# Fitting an antibody to a YopX domain protein

A phenylalanine on one of the target's strands sits among side chains from the antibody's heavy chain, with a serine and a histidine on either side of it in sequence. The target is a YopX protein domain-containing protein from Weeksellaceae, and the binder is an antibody Fv. All structures and binding outcomes here are computer predictions, not measurements.

Target sequence: MKTIGYYRLRNKNKVEGFAKEIDGVTYFKGYNEFSWHENALQFDTIDIGIDILDKRNRRLFTNDIVLYKVSKKPFLRTGFVVYEPKLKEFGIVDQQSFHFTPFYVEGLCLFDHDKLEVISHLFTKKEKTK

Starting design: VH: QVQLVQSGAEVKKPGASVKVSCKGSGYTSSLDGSHWVRQAPGQRLEWIGEILLLFGLTRYNQKFKGRVTLTVDISASTAYMELSSLRSEDTAVYYCARSSFERRAMEIWGQGTLVTVSS VL: DVVMTQSPLSLPVTPGEPASISCRSSQSLVNDDGNNKLNWYLQKPGQSPQLLIYGASNRFSGVPDRFSGSGSGTDFTLKISRVEAEDVGVYYCMQGLQGPDTFGQGTKVEIK

The predicted pose of the binder on its target:
């Protein structure tokens, strides 16, 4: 398994592009660029990419707003992708209850892939809260 | 050890706004929340809303949505609740309370702030 | 909104006597992780509320072991094995599973 880090690079609310780090080397791809390159982008904020894709094969990042479903449970819900520093784990915070569910417990993903969908981001202006 | 200290009692006229502060310590988890709960004289506790301390994300009781704004000042370790368009029915003691992400329960409470709305 | 209904609303007790308070929710409080999102609070006269029980049955730090919570789904119980004078006040159940968070009416426990 390669050591790969993925990052979404922003200035405040504007996505400038992405970075990936492979074995200590960092590559950048601007939002409107086709290819990865070594020329650093200008940014003030990083969202951390997670080794999980949504149902449309898009990588999840921290600060994504997602539709999600816990496996073997009936309800489709909305939540936020976060990193919890105390647990050192990524997971989803439910929009209605703020309950945190980690992506993995004992190596098993708790969410149905075919019901996981990125629908917005916390940094999108005028986000409606429920 | 951790204490939540609220701003003092307020007397307001109908139609005014009030902003109650709640100073605490320890932004030790990004998912810890500050709740606001009120209690009118002789009535049950009533939940107003919650703000996550580091993220500033809010969820509100829809009964108050449109009149309540929750904010946090991370550098001052202070949460705020602003209630607008006050009416006499808003006369109550307003409490802040802190929840941990682990238990999702209101573990630490402020001393309460009496808000009196009278003409 | 989830309606929380407590019984009894008034509970006079003699010190040393057991006490039991019922709380019923209009919907199941079992979260997707199997935990019941039901908390118990005590408001002593003239004081702010304090947490007693979280997750239906877990005593919060510093709460005496004479307090216990039980139940699952829609029916929950708080028990005090031997009431002490300092236990007087109003007891509230609260659900935190479905927004908005909602409290029961309260049960006033007092010495008779």
């Amino acid at each position: 398994m390669k050591t790969i880090g993925y990052y979404r690079l922003r200035n405040k609310n504007k996505v400038e592009g992405f970075a990936k780090e492979i074995d200590g080397v960092t590559y950048f791809k601007g939002y409107n660029e086709f290819s990865w390159h070594e020329n650093a982008l200008q940014f003030d904020t990083i969202d951390i990419g997670i080794d999980i894709l949504d149902k449309r094969n898009r990588r999840l990042f921290t600060n994504d707003i997602v539709l999600y479903k816990v496996s073997k449970k009936p309800f489709l819900r909305t939540g936020f992708v976060v990193y919890e520093p105390k647990l050192k784990e990524f997971g989803i915070v439910d929009q209605q209850s703020f309950h945190f569910t980690p992506f993995y417990v004992e190596g098993l993903c708790l969410f149905d892939h075919d019901k996981l969908e990125v629908i917005s981001h916390l940094f999108t202006k005028k986000e409606k809260t429920k | 050890q951790v204490q939540l200290v609220q701003s003092g009692a307020e007397v307001k006229k109908p139609g005014a706004s009030v902003k109650v502060s709640c100073k605490g310590s320890g932004y030790t988890s990004s998912l810890d929340g500050s709740h606001w709960v009120r209690q009118a004289p002789g009535q049950r506790l009533e939940w107003i809303g919650e703000i996550l301390l580091l993220f500033g994300l809010t969820r509100y009781n829809q009964k108050f949505k449109g009149r309540v704004t929750l904010t946090v000042d991370i550098s001052a370790s202070t949460a705020y609740m602003e209630l607008s368009s006050l009416r006499s029915e808003d006369t109550a003691v307003y409490y802040c309370a802190r929840s941990s992400f682990e238990r999702r329960a209101m573990e630490i409470w402020g001393q309460g702030t009496l808000v009196t709305v009278s003409s | 909104d989830v309606v929380m209904t407590q019984s009894p609303l008034s509970l006079p007790v003699t010190p040393g006597e057991p006490a039991s308070i019922s709380c019923r929710s209009s919907q199941s409080l079992v979260n997707d992780d199997g935990n019941n999102k039901l908390n118990w609070y005590l408001q002593k006269p003239g004081q702010s509320p304090q947490l007693l029980i979280y997750g239906a049955s877990n005593r919060f730090s510093g709460v005496p072991d004479r307090f216990s919570g039980s139940g699952s789904g829609t029916d929950f119980t708080l028990k005090i094995s031997r009431v002490e004078a300092e236990d007087v006040g109003v007891y509230y159940c609260m659900q935190g599973l479905q927004g908005p968070d909602t409290f029961g009416q309260g049960t006033k426990v007092e010495i008779k």

That phenylalanine is target F98. Antibody residues are marked heavy or light and numbered sequentially along each chain, not by an antibody scheme. Each round starts from the best design so far and is judged against it.

## Heavy R59->Y

Heavy R59, in CDR-H2, hydrogen-bonds to the backbone of target Q96 and rests against S97 and F98. How does tyrosine here affect the favourability of binding?

It is predicted to go down, so arginine stays. The variant cannot be placed reliably on the target, but tyrosine plausibly lacks the flexible reach that brings arginine to that backbone.

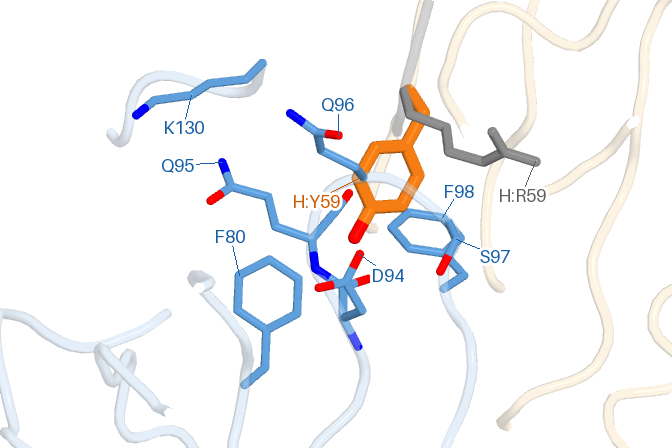
Heavy R59->Y laid onto the earlier pose near target Q96, S97 and F98, with the old side chain gray, the new one orange and target residues blue. Here and below, any dashes link polar atoms that lie close in one sampled model; the text follows the consensus of the predictions, so the two can differ.

## Heavy S29->R + heavy L52->G + heavy F55->R

Heavy S29 hydrogen-bonds to target E84 and touches K86, while heavy L52 and F55 meet target F98 and V82, respectively. Would you say these substitutions raise binding?

They don't; predicted binding falls, and none is kept. No dependable pose emerges. Stripping hydrophobic cover from target F98 and V82 may hurt, though the three effects cannot be separated.

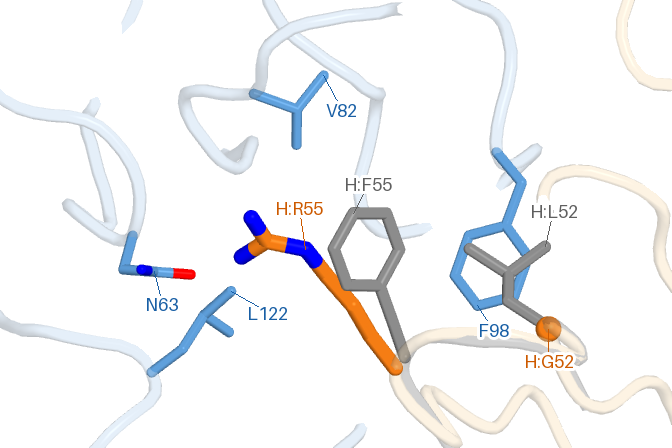
Heavy F55->R + heavy L52->G overlaid on the earlier pose, with target V82, F98 and L122.

## Heavy L52->F + heavy T58->I + light D32->M

Heavy L52 lies against target F98, which heavy T58 only grazes. Light D32 touches target V70 and K73 and forms a salt bridge with R77. Does this set cost us anything?

Yes, modelled binding drops, and the starting design stands. With the pose uncertain, crowding at target F98 and the missing negative charge are only candidate explanations.

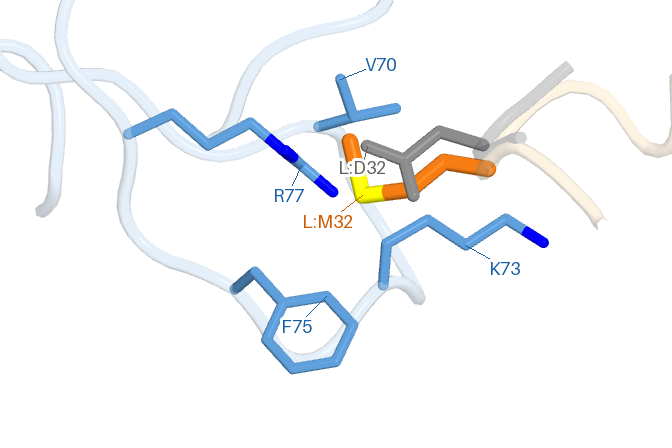
Light D32->M superimposed on the earlier pose beside target V70, K73 and R77.

## Heavy L57->I

Heavy L57, in CDR-H2, nestles against target F80 and L122. What is your verdict on its isomer: a help, a hindrance or neither?

A predicted help, and it is carried forward. Heavy I57 keeps both contacts and also reaches target F98. Branching closer to the backbone seems to fit this hydrophobic patch better.

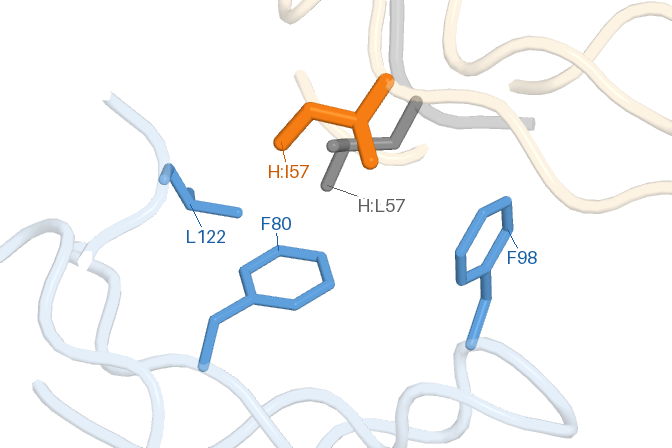
Heavy L57->I among target F80, F98 and L122.

## Heavy F55->L

In the same loop, heavy F55 leans on target V82. Does leucine strengthen or weaken the complex?

It strengthens the modelled complex greatly and joins the best design so far. Heavy L55 only brushes target V82, so the contacts do not explain the gain. Perhaps the ring is too bulky for the loop to settle well.

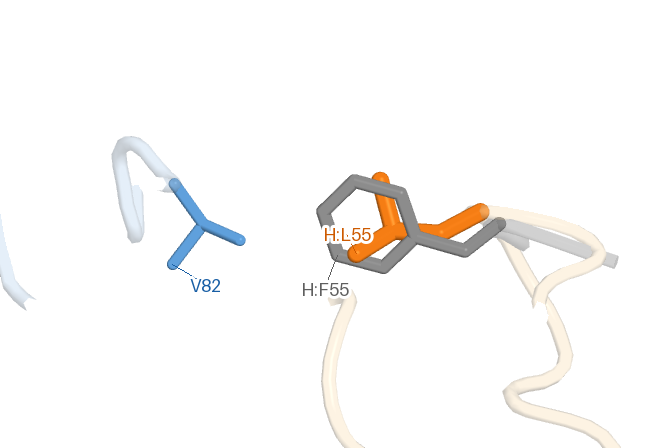
Heavy F55->L next to target V82.

## Heavy S30->R

Heavy S30, in CDR-H1, hydrogen-bonds to target E84 through both backbone and side chain. Is binding better with arginine, or not?

It is predicted to be worse, and serine stays. Heavy R30 merely skims target Y83, E84 and P85. Target H99 gains heavy R104, light K37 and light G96 as partners but loses light N31, and light G99 loses its backbone hydrogen bond to target Q96. A compact hydrogen-bonding residue apparently suits target E84 better here than a long, oppositely charged one.

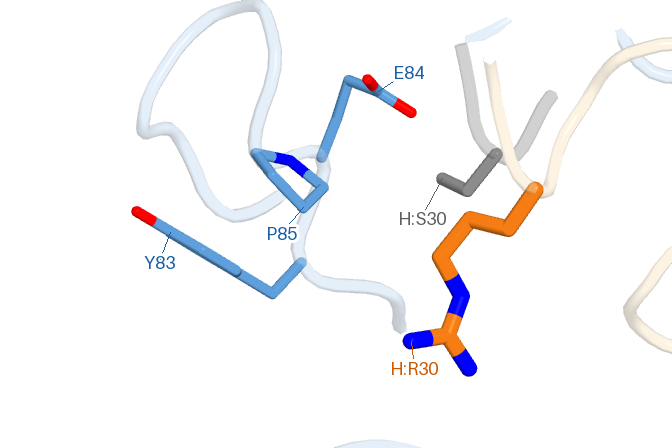
Heavy S30->R alongside target Y83, E84 and P85.

## Heavy E50->W

Heavy E50, in CDR-H2, sits against target F98. What does tryptophan do to the favourability of binding?

It falls sharply in the prediction, so glutamate is retained. No trustworthy pose results. Pairing aromatic rings can be favourable, but there is probably no room for an indole here.

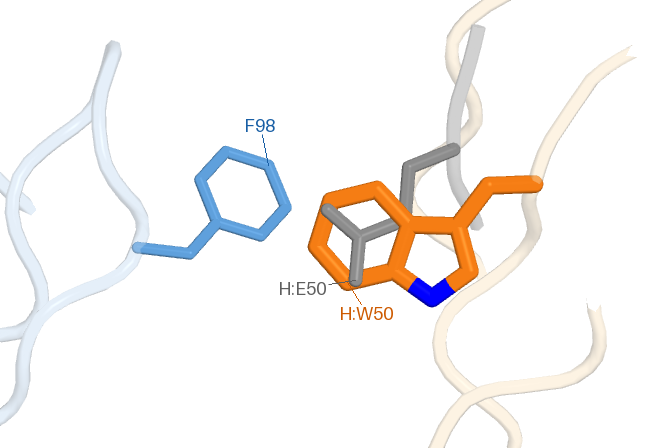
Heavy E50->W with target F98.

## Heavy T58->Y

Heavy T58 makes only glancing contact with target F98. Would you expect tyrosine to raise binding?

It doesn't; it lowers computed binding a great deal and is dropped. Heavy Y58 still hardly meets target F98. Heavy S29 picks up target K86, but heavy I57 loses target F98 and light G99 loses its bond to target Q96. Threonine, which favours extended backbones, may help hold its neighbours in position.

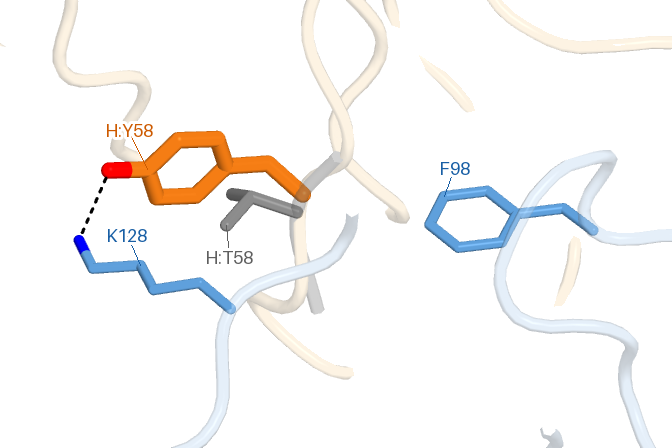
Heavy T58->Y with target F98 and K128.

## Heavy L55->V + heavy R104->F + light G99->N

Heavy L55 brushes target V82, and heavy R104, in CDR-H3, hydrogen-bonds to the backbone of target S97. Light G99, in CDR-L3, bonds through its own backbone to target Q96. Is there a cost to replacing them?

Yes, a large predicted one, and the set is discarded. Heavy V55 has no consistent contact, heavy F104 grazes target F98 and H99, and light N99 rests on target Q96. Heavy S29 gains target K86, while light D32 loses target V70. The loss of the hydrogen bonds to target Q96 and S97 likely contributes.

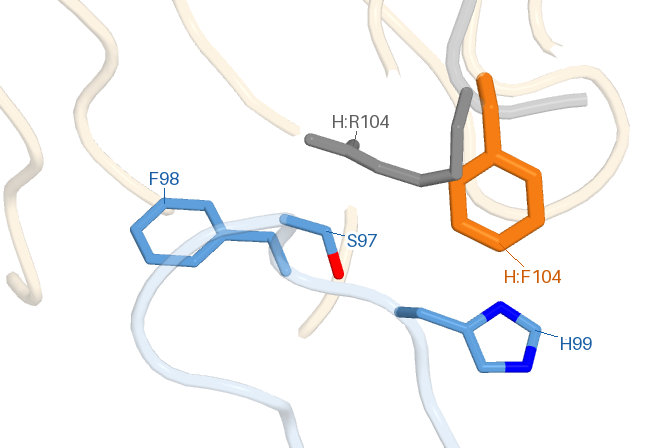
Heavy R104->F near target S97, F98 and H99.

## Heavy S29->R + heavy L31->F + light G99->D

Heavy S29 bonds to target E84, heavy L31 lies on target V93 and F100, and light G99 bonds to target Q96. Are these larger side chains a help, a hindrance or neither?

A severe hindrance to predicted binding, so none is adopted. The pose is unresolved. Any of the three might crowd a closely fitted spot.

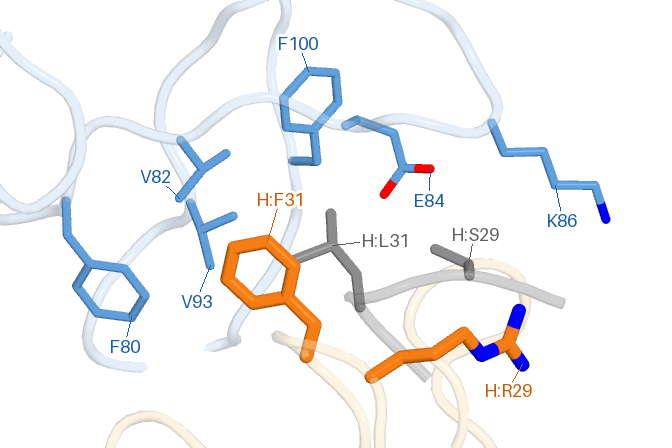
Heavy L31->F + heavy S29->R with target E84, K86, V93 and F100.

## Heavy L52->I + heavy R59->T + light G99->Y

Heavy L52 touches target F98, heavy R59 runs along target Q96 to F98, and both heavy R59 and light G99 hydrogen-bond to target Q96. Do these substitutions strengthen or weaken the complex?

They are predicted to weaken it greatly and are left behind. There is no reliable pose to inspect, but threonine is probably too short to stand in for arginine, and tyrosine may not fit where glycine does.

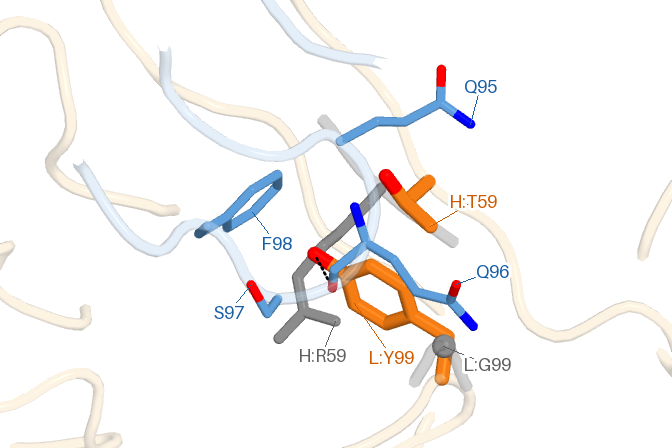
Heavy R59->T + light G99->Y beside target Q96, S97 and F98.

## Heavy L52->I + heavy L55->K + heavy I57->V

These CDR-H2 residues face hydrophobic surface: heavy L52 at target F98, heavy L55 lightly at V82, and heavy I57 at F80, F98 and L122. Is binding better after the change?

No, it is computed to be far worse, and all three are set aside. The variant has no clear placement. A charge near greasy surface, or a looser fit around target F98, could be responsible.

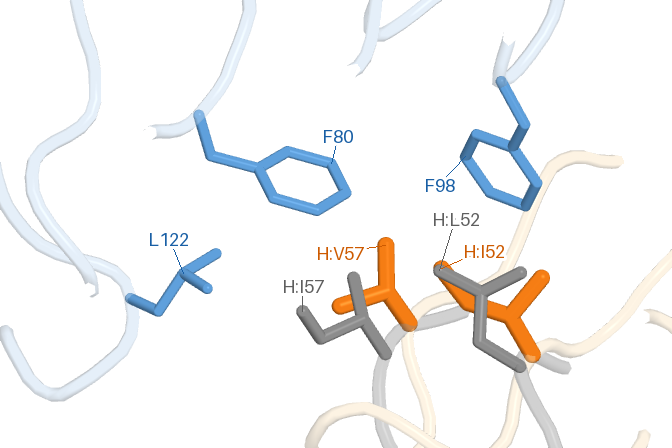
Heavy I57->V + heavy L52->I with target F80, F98 and L122.

## Light D33->Q

Light D33, in CDR-L1, just reaches target H99. How does the favourability of binding respond to glutamine?

It declines in the prediction, so aspartate remains. Light Q33 skims target H99 through P102 without firm contact. Heavy S29 gains target K86, but light G99 loses its bond to target Q96, which suggests an unhelpful shift in how the antibody sits.

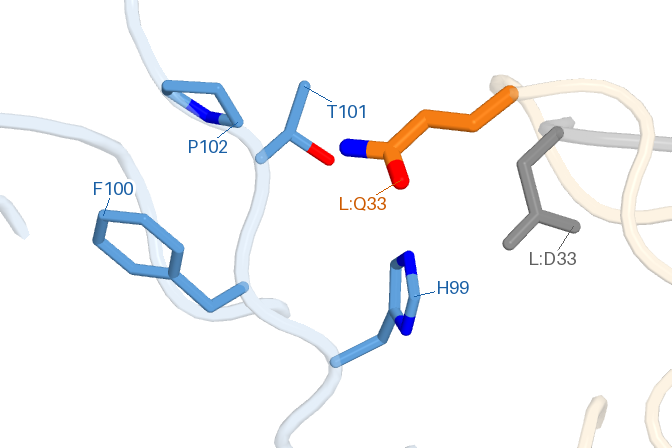
Light D33->Q by target H99, F100, T101 and P102.

## Heavy R104->K + light D32->N + light Q98->H

Heavy R104 bonds to the backbone of target S97. Light D32 pairs with target R77 and touches V70 and K73, while light Q98 scarcely meets target Q96. Would you say this set raises binding?

It does, by prediction, and all three are carried forward. Heavy K104 lies against target F98 and H99, light N32 keeps only target V70, and light H98 hydrogen-bonds to target R77, as does the backbone of light L97. Target H99 trades its bond with light N31 for one with the light G96 backbone, and also meets light K37.

The new bonds to target R77 may make up for the lost salt bridge, though no single substitution can take the credit.

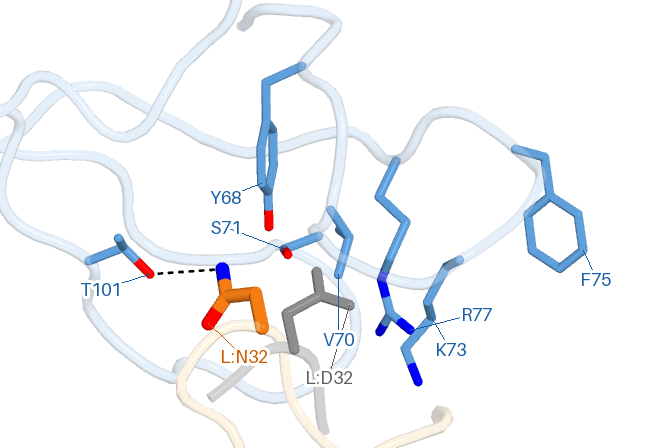
Light D32->N near target V70, K73 and R77.

## Heavy R59->M

Heavy R59 still spans target Q96, S97 and F98, bonding to the Q96 backbone. Is methionine a help, a hindrance or neither?

A major hindrance to modelled binding, so arginine is kept. Heavy M59 touches target Q96 and F98 but gives up S97 and the hydrogen bond. The bonds from light G96 to target H99 and from light H98 to target R77 also vanish. Arginine's polar tip seems to anchor the interface in a way that a flexible nonpolar chain cannot.

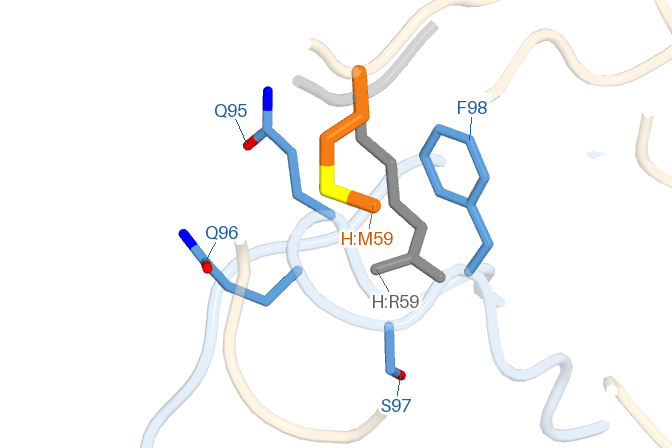
Heavy R59->M with target Q96, S97 and F98.

## Light N32->I

Light N32 rests against target V70. Does hydrophobic isoleucine strengthen or weaken the complex?

It weakens the predicted complex, and asparagine stays. Light I32 keeps target V70 and adds T101. However, heavy S29 and S30 lose their bonds to target E84, and heavy F101 swaps target F100 for K86. The local gain may tilt the antibody at the heavy chain's expense.

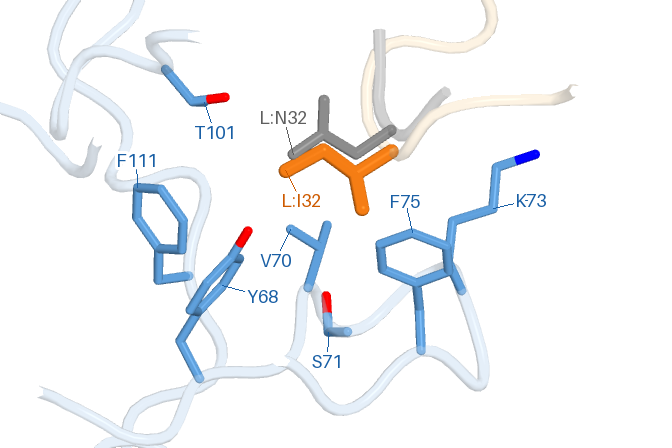
Light N32->I among target Y68, V70 and T101.

## The resulting design

The best design overall carries heavy F55->L + heavy L57->I + heavy R104->K + light D32->N + light Q98->H. It is predicted to bind far better than the start, and its interface is modelled with confidence.

Final design: VH: QVQLVQSGAEVKKPGASVKVSCKGSGYTSSLDGSHWVRQAPGQRLEWIGEILLLLGITRYNQKFKGRVTLTVDISASTAYMELSSLRSEDTAVYYCARSSFERKAMEIWGQGTLVTVSS VL: DVVMTQSPLSLPVTPGEPASISCRSSQSLVNNDGNNKLNWYLQKPGQSPQLLIYGASNRFSGVPDRFSGSGSGTDFTLKISRVEAEDVGVYYCMQGLHGPDTFGQGTKVEIK

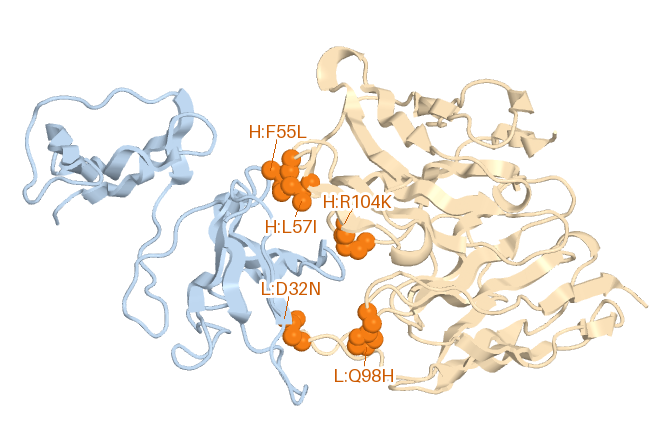
The final complex, with the target pale blue, the antibody pale orange and side chains that differ from the start as orange spheres.

## What this target wants from a binder

Around target F80, V82, F98 and L122, the predictions favour medium-sized aliphatic side chains: heavy L52, L55 and I57. Nearby heavy E50 and T58 are best left alone, and aromatic residues fare much worse at heavy 50, 55 and 58. Heavy L31 and F101 supply further hydrophobic contact at target F100.

The polar contacts favour well-placed hydrogen bonds. Target Q96 is best served by arginine at heavy 59 and probably glycine at light 99, although that glycine is only ever replaced alongside other residues. Small serines at heavy 29 and 30 meet target E84, and acidic heavy E102 pairs with target K86. Heavy K104, light N32 and light H98 are favoured as a set around target H99, V70 and R77.

The predictions argue against crowding target F98, removing the polar tip of heavy R59, lengthening heavy 30 or light 33, and adding hydrophobic contact at light 32 at the price of hydrogen bonds elsewhere.